The surface this binder covered on the translationally-controlled tumor protein homolog combined an exposed strand edge, a neighbouring helix, and a short acidic helix running into a glycine-rich loop, with a methionine-containing hydrophobic patch between them. The binder, a 94-residue miniprotein, laid its sheet across this surface.

Target sequence: MLIFKDVFTDDELSSDSFPMKLVDDLVYEFKGKHVIRKEGEIMLPGANPSAEDDEEGDNGTEEHVERGIDIVLNHKLVEMNCYEDPATFKSYVKSFMKKVVDYMEKNGKSKEEVDTFKKKIQGWVVSLLDKKRWKNLQFFIGERMAEGAGDGQVAIVEYRDVDGEEVPTLMLIKEAIISEKI

Starting binder sequence: GKVHVKLEEKDIEKLEDIVEEVVNELGFEISEKSKKKVSKTRKELVRKYKKQGYTVVLLAFPAGDDVRAFLKVYAPGSSPPQVFLLDLDVKKLQ

Backbone model:
């Protein structure tokens, strides 16, 4: 199993135990789902938490039940608010992308690779600021970042309508993560 | 390099000054525009959480030539806290 970690904070952000794909050689997308589980347990794909549970809660340990997106619960991501104003997100992204470019250069990426990343990431960020997309975004950070251990990437969840179902899709910037086999 | 400051509800009116002090302690200077943004955030926070007996933790740390800052809002009986990203325009002190 591969764990995807933030290259700056060492936070675990996602894994290949969730359906994933690489888009535009720029962003990994992970398909999540809403789950209800006992605190600290991981709900595997295909597991049915409602086999003994209903939508109202669990079957006797309610104070130890957690609800949320399976990826977020599994990797203990911390929700972060941007005050509904995209200006705060723009300011963060501008600062963070300089850090990613510096990292790429220090790790032997060619000028062509860096320039391609700069162009693609700018277009991707602009696309997220579209009013229809922006309202469907949630933002998360790793535990180490949330405790001030370093400045890493914001994991972005976009809710997408797929065949009448709202699907939470977690997005991570490829150049700011590294995989680790466990 | 990080600074962690706890504010009780009674001290929340000092938020702008505390943010400035924290940013200065990290070696940066905050703009007047950012102070106004912090004031707006304080007013929204007070309106949302008034009479709940909340506390706020300001967490800030250097992020290259910038400062990353979060407000963590703790309400009674609530865990985990709500985390808000502060939009700070800073420059490095020389």
């Amino acid at each position: 199993m591969l764990i995807f970690k933030d290259v700056f904070t060492d936070d675990e952000l996602s894994s290949d135990s969730f359906p994933m794909k690489l888009v535009d050689d720029l962003v990994y997308e992970f398909k999540g789902k809403h789950v209800i589980r006992k605190e600290g347990e991981i709900m595997l794909p295909g597991a049915n938490p409602s086999a003994e549970d209903d939508e109202e809660g669990d079957n006797g340990t309610e104070e130890h039940v957690e609800r949320g997106i399976d990826i977020v619960l599994n990797h203990k991501l911390v929700e972060m608010n941007c005050y509904e104003d995209p200006a705060t997100f723009k300011s963060y992204v501008k600062s963070f992308m300089k850090k990613v470019v510096d990292y790429m250069e220090k790790n032997g990426k060619s000028k062509e690779e860096v320039d391609t990343f700069k162009k693609k990431i700018q277009g991707w960020v602009v696309s997220l600021l579209d009013k229809k997309r922006w309202k469907n975004l949630q933002f998360f950070i790793g535990e180490r970042m949330a405790e001030g251990a370093g400045d890493g990437q914001v994991a972005i969840v976009e809710y997408r309508d797929v065949d009448g179902e709202e699907v939470p899709t977690l997005m991570l910037i490829k150049e700011a993560i590294i995989s680790e086999k466990i | 390099g990080k600074v962690h400051v706890k504010l009780e509800e009674k001290d929340i009116e000092k938020l702008e000054d505390i943010v400035e002090e924290v940013v200065n302690e990290l070696g940066f200077e905050i703009s007047e525009k950012s102070k106004k943004k912090v004031s707006k955030t304080r007013k929204e926070l007070v309106r949302k959480y008034k009479k709940q007996g909340y506390t706020v933790v300001l967490l800030a740390f250097p992020a290259g030539d910038d400062v990353r800052a979060f407000l963590k809002v703790y309400a009674p009986g609530s865990s985990p806290p709500q985390v808000f990203l502060l939009d700070l325009d800073v420059k490095k002190l020389q």

All structures and binding outcomes here came from computation, and none was measured. Each trial mutated the best binder so far, the incumbent, and was compared with it.

## Trial 1: V83L/D87T

The calculations placed V83L/D87T far below the starting design. Binder Val83 had rested against target Val78 and paired its backbone with target Asn81, while binder Asp87 hydrogen-bonded to Ser91 in the target's helix. The variant had no reliable pose, so the loss could not be traced to either site.

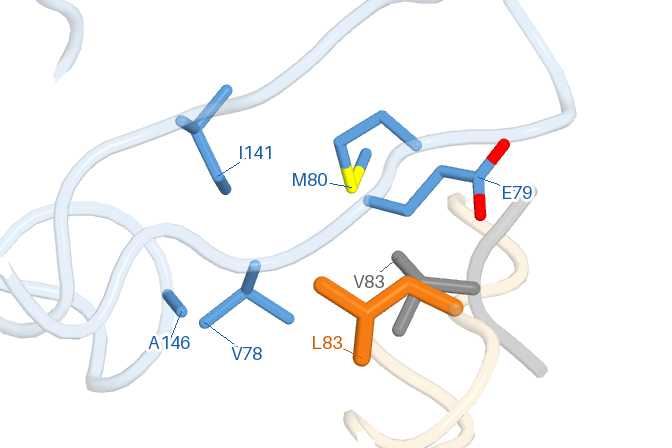
V83L beside target Val78, Met80 and Ile141, with the old side chain gray, the new one orange and target residues blue. In every panel, a dashed line is a polar contact in that particular model; the text goes by what most predictions agree on, which may be fewer bonds.

## Trial 2: R68I/K72N

When introduced into the binder's fourth strand, R68I/K72N severely impaired predicted binding. Binder Arg68 had lain against target Tyr92 and formed a salt bridge with target Asp151, and binder Lys72 had hydrogen-bonded to the target's Ala146 backbone. No trustworthy complex emerged, but shorter, uncharged side chains presumably suited this acidic region poorly.

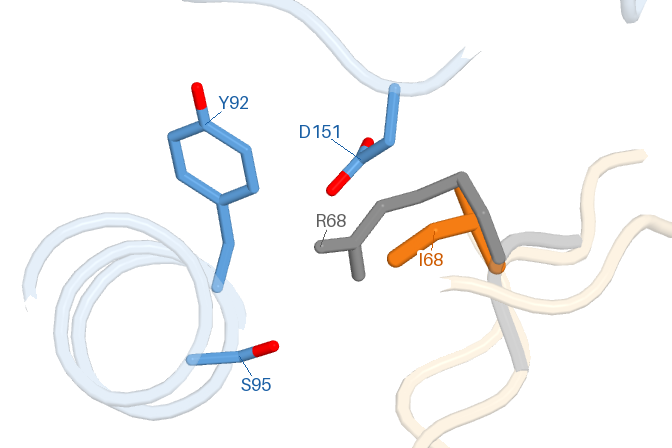
R68I, superimposed on the earlier pose, with target Tyr92, Ser95 and Asp151.

## Trial 3: A63H/F70M

For A63H/F70M, modelled binding deteriorated sharply. Phe70, on the binder's fourth strand, had covered target Met80, Ile141 and Met145, while Ala63, on its third, touched target Asp151. Methionine may have covered the patch less well than a ring, or histidine crowded the loop; the pose was too uncertain to tell.

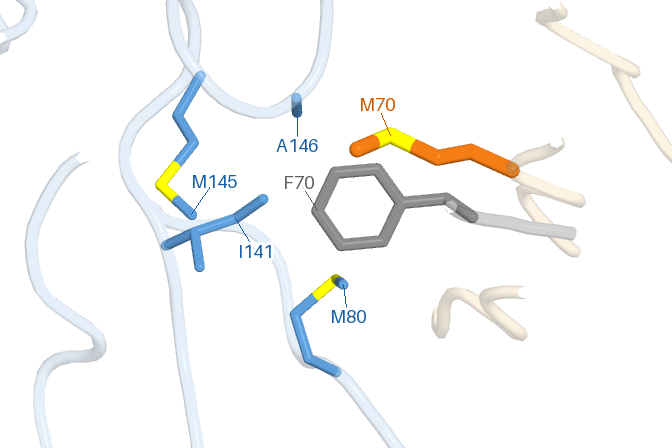
F70M with target Met80, Ile141, Met145 and Ala146.

## Trial 4: T41I/S79D

With T41I/S79D, predicted binding weakened greatly. Neither Thr41, in the binder's second helix, nor Ser79, in one of its loops, had touched the target consistently. The variant could not be placed with confidence, and the contacts offered no explanation.

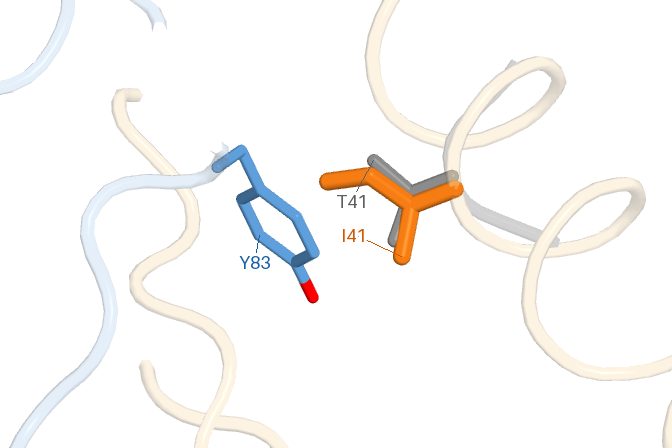
T41I, overlaid on the earlier pose, with target Tyr83.

## Trial 5: L71G/L85K

The change to L71G/L85K left the binder's computed hold far looser. Leu85, on the binder's fifth strand, had nestled against target Met80 and Thr88; Leu71, on its fourth, had no lasting target contact. No dependable pose remained. A charge beside the hydrophobic patch could have been costly, as could a glycine destabilizing the sheet.

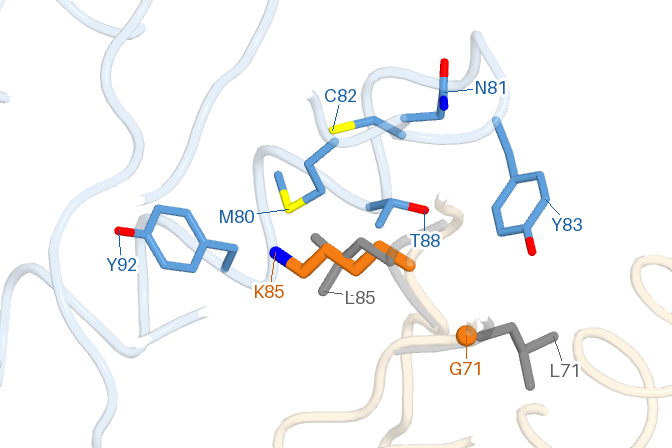
L71G/L85K, laid onto the earlier pose, with target Met80, Thr88 and Tyr92.

## Trial 6: L85H/D87S

Applying L85H/D87S sent expected binding steeply down, and left the binder's placement uncertain. A polar ring replaced the leucine facing target Met80, and a shorter side chain replaced the aspartate bonded to target Ser91. Either might have loosened this end of the interface.

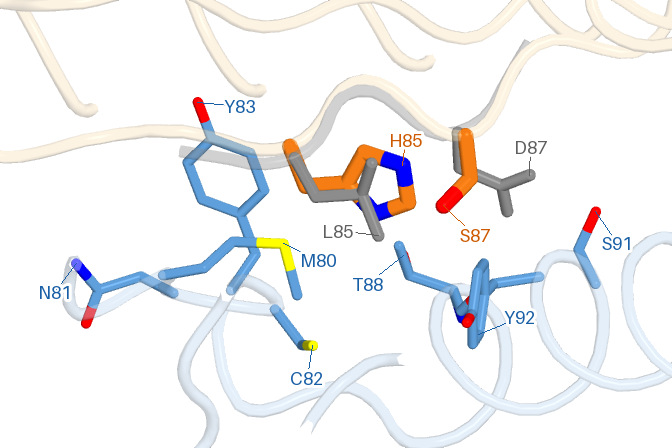
L85H/D87S, superimposed on the earlier pose, with target Met80, Thr88 and Ser91.

## Trial 7: D66Q/L85W

The prediction put D66Q/L85W far below the incumbent, still the starting design. Binder Trp85 reached target Met80, Cys82, Tyr92 and Met145, but the pose shifted and binder Phe61 left target Gly150 and Asp151. On the binder's fourth strand, Gln66 lacked the aspartate's hydrogen bond to target Ser95. The bulky indole may have displaced the sheet, though its effect was not isolated.

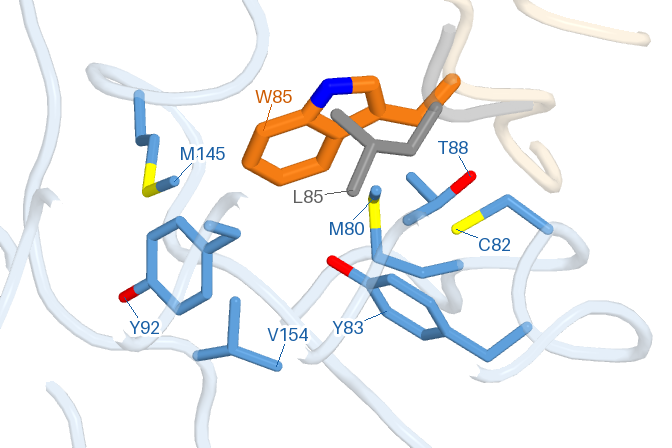
L85W among target Met80, Cys82, Tyr92 and Met145.

## Trial 8: H4E/P80R

Introducing H4E/P80R improved predicted binding, and both mutations were carried forward. Binder loop position 80 made no persistent target contact before or after, while Glu4, replacing an unengaged histidine on the binder's first strand, brought a like charge near target Glu147. Elsewhere, binder Val83 gained a backbone hydrogen bond with target Glu79, and binder Phe70 lost touch with target Met80. Removing proline perhaps let the following strand pair more fully, but neither mutation was tested alone.

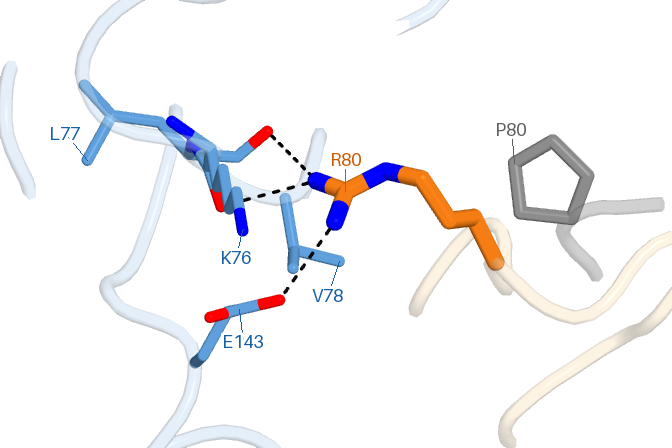
P80R with target Lys76, Leu77, Val78 and Glu143.

## Trial 9: K72A/Q82K

For K72A/Q82K, computed binding deteriorated badly. In the new incumbent, binder Lys72 both bonded to the target's Ala146 backbone and formed a salt bridge with its Glu147, while Gln82, on the binder's fifth strand, leaned on target Asn81. Alanine could supply neither lysine interaction, a plausible cause, although no credible pose was available and Q82K may have contributed.

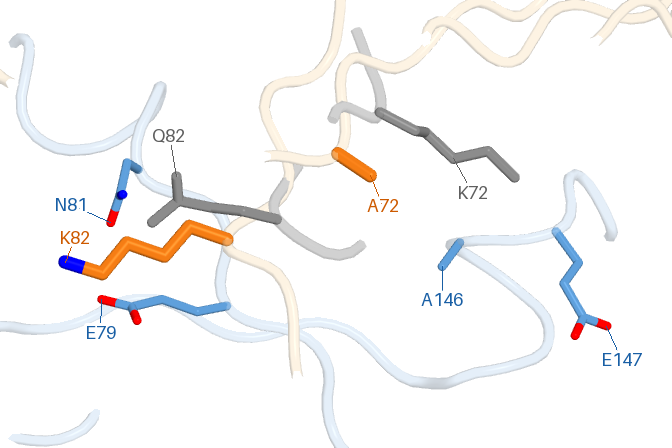
K72A/Q82K with target Glu79, Asn81, Ala146 and Glu147.

## Trial 10: T41I/K72I

With T41I/K72I, modelled binding weakened drastically, leaving no well-defined complex. Binder Thr41 had by now met target Tyr83, and isoleucine at binder position 72 removed the charge partnering target Glu147. Both positions had figured in earlier large losses, so either could have been responsible.

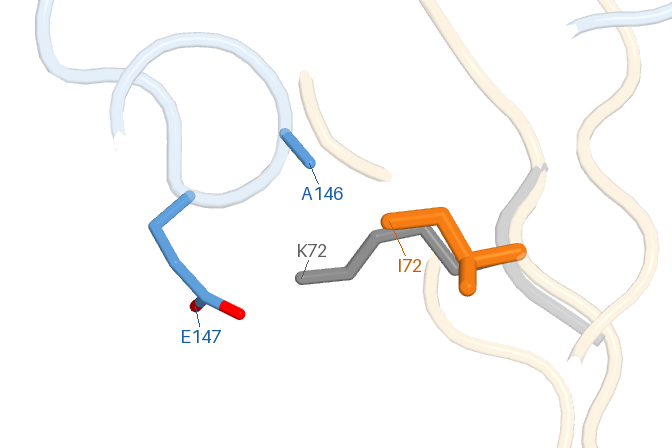
K72I, overlaid on the earlier pose, with target Ala146 and Glu147.

## Trial 11: R42L/Q82N

The change to R42L/Q82N tightened the predicted hold, and this variant became the incumbent. Position 42, in the binder's second helix, had no regular target contact as either residue, and binder Asn82 only grazed target Glu79, whereas glutamine had met target Asn81. The gains lay elsewhere: binder Leu45, Phe70 and Leu85 picked up target Tyr83, Met80 and Tyr92, respectively. That suggested closer hydrophobic seating, brought about indirectly.

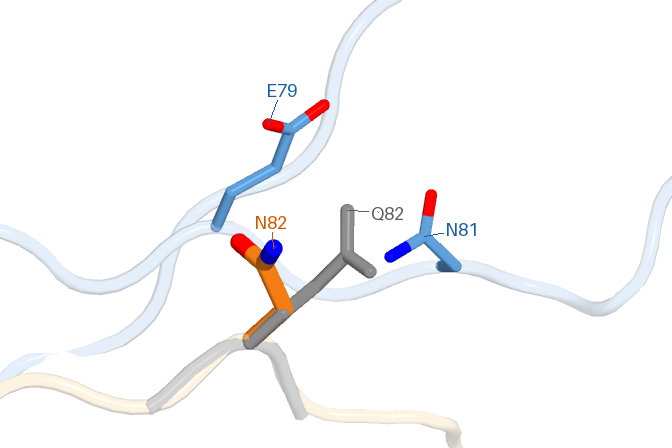
Q82N with target Glu79 and Asn81.

## Trial 12: T41S/V83I

Applying T41S/V83I left expected binding about flat, and the incumbent stayed. Binder Ile83 kept the backbone pairing and additionally reached target Ala146, but binder Ser41 and Leu85 lost target Tyr83 and Tyr92, respectively. Position 83 may prefer a strand-favoring, beta-branched residue, though the earlier leucine had come with D87T.

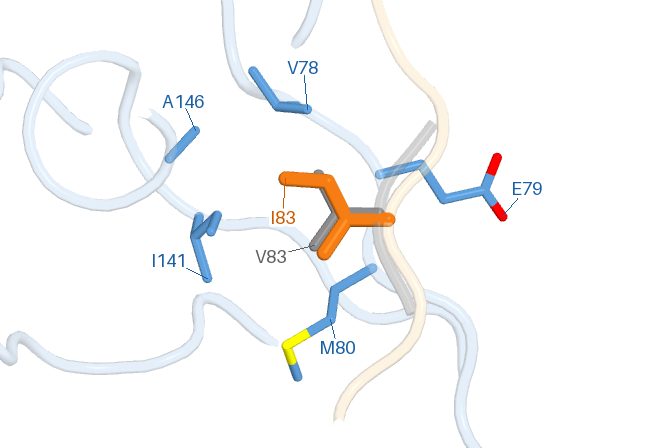
V83I with target Val78, Met80 and Ala146.

## Trial 13: F84I/L85G

The calculations ranked F84I/L85G below the incumbent. On the binder's fifth strand, Ile84 gave up the phenylalanine's contacts with target Asn81 and Tyr83. Binder Gly85 merely brushed target Met80 and Thr88, without the leucine's packing against target Tyr92 or its backbone bond to target Asn81. Lost hydrophobic cover and poorer strand pairing probably both mattered.

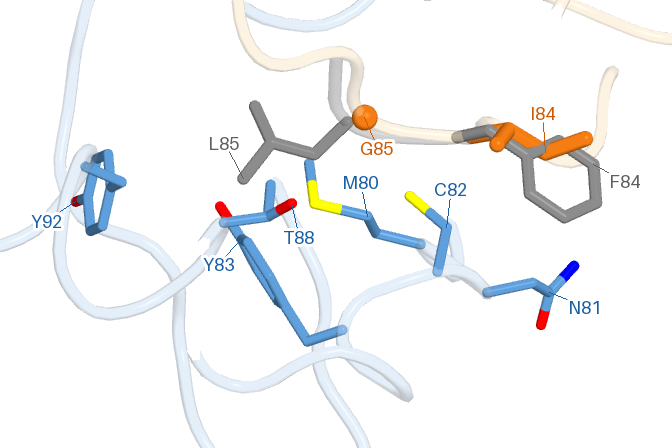
F84I/L85G with target Met80, Asn81, Tyr83 and Tyr92.

## Trial 14: F61V/A63L

Placed in the binder's third strand, F61V/A63L impaired predicted binding. Binder Phe61 had spanned target Gly148, Gly150 and Asp151; valine reached only the first. Binder Leu63 still touched target Asp151, but binder Asp66 lost its bond to target Ser95. Glycines expose backbone on which a flat ring can lie, so losing the ring was a likely cost, though leucine's bulk may have added to it.

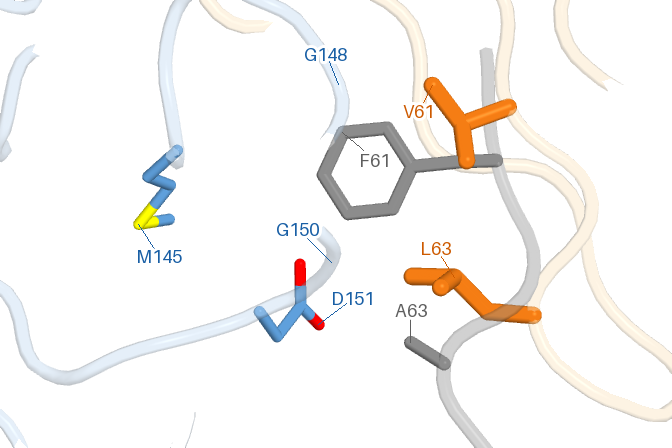
F61V/A63L with target Gly148, Gly150 and Asp151.

## Trial 15: P81D/F84W

For P81D/F84W, computed binding persisted essentially unchanged, and neither mutation was kept. Binder Trp84 met target Asn81 and Tyr83 as phenylalanine had, suggesting that either aromatic served. Binder loop residue 81 only skimmed target Val78 before and after. Binder Leu45 left target Tyr83, and binder Arg80 lost its hydrogen bonds to the target backbone, without evident net cost.

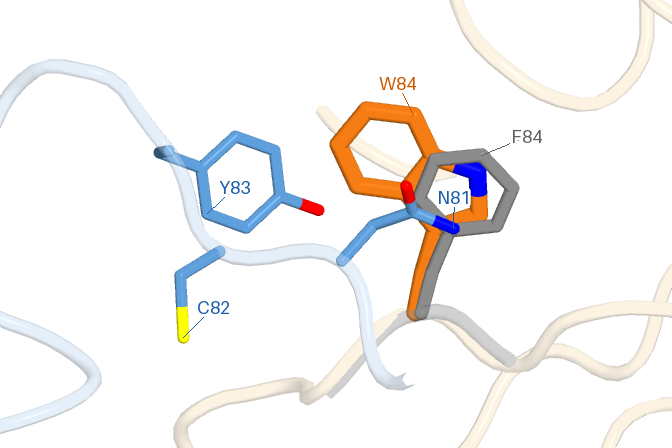
F84W with target Asn81, Cys82 and Tyr83.

## Trial 16: L59F/N82L

With L59F/N82L, modelled binding held roughly steady, so the incumbent remained. Phe59, on the binder's third strand, covered target Glu147 and Gly148 just as leucine had, and binder Leu82 settled against target Glu79. Binder Glu4 no longer sat close to target Glu147, but binder Phe61 and Ala63 lost target Asp151. Gains and losses may have cancelled.

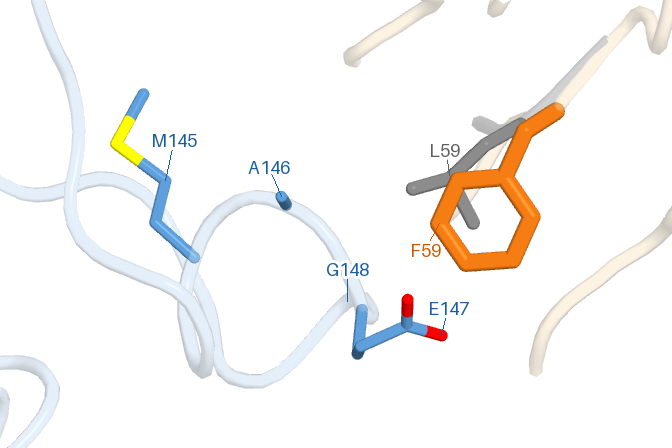
L59F with target Met145, Ala146, Glu147 and Gly148.

## What the predictions favored

The best design was that of trial 11, carrying H4E/R42L/P80R/Q82N. It was predicted to bind far better than the start, with a confidently modelled interface in which binder Arg80 reached target Glu143 and the backbone of target Lys76 and Leu77.

Final binder sequence: GKVEVKLEEKDIEKLEDIVEEVVNELGFEISEKSKKKVSKTLKELVRKYKKQGYTVVLLAFPAGDDVRAFLKVYAPGSSRPNVFLLDLDVKKLQ

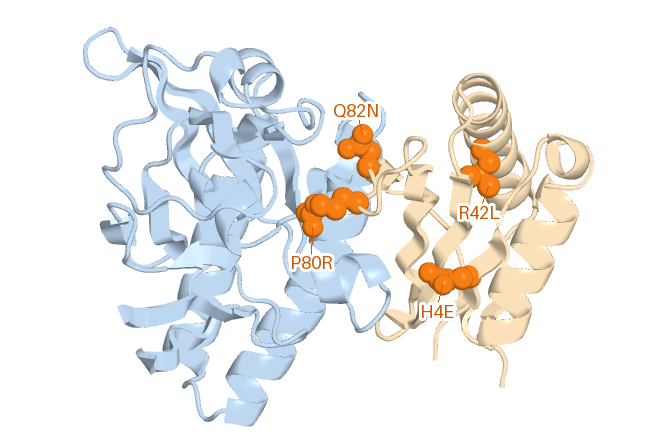
The whole final complex, with the target pale blue, the binder pale orange and side chains that differ from the start as orange spheres.

Since mutations came in pairs, preferences at single positions remained inferences. The predictions favored a binder strand paired with target Glu79 and Asn81, presenting valine or isoleucine at 83, an aromatic at 84 and leucine at 85. Beside it they favored rings at binder positions 70, over the target's methionine patch, and 61, over its glycine-rich loop, with a small residue at 63. Around this core, binder Arg68 and Lys72 complemented target Asp151 and Glu147, while binder Asp66 and Asp87 bonded to target Ser95 and Ser91.

Binder positions 59, 81 and 82 allowed some variation. The changes to avoid, by these predictions, were removing the positive charges at 68 and 72, trimming the interface rings, replacing the two aspartates, and putting isoleucine at 41, glycine in the sheet, or a polar or oversized side chain at 85.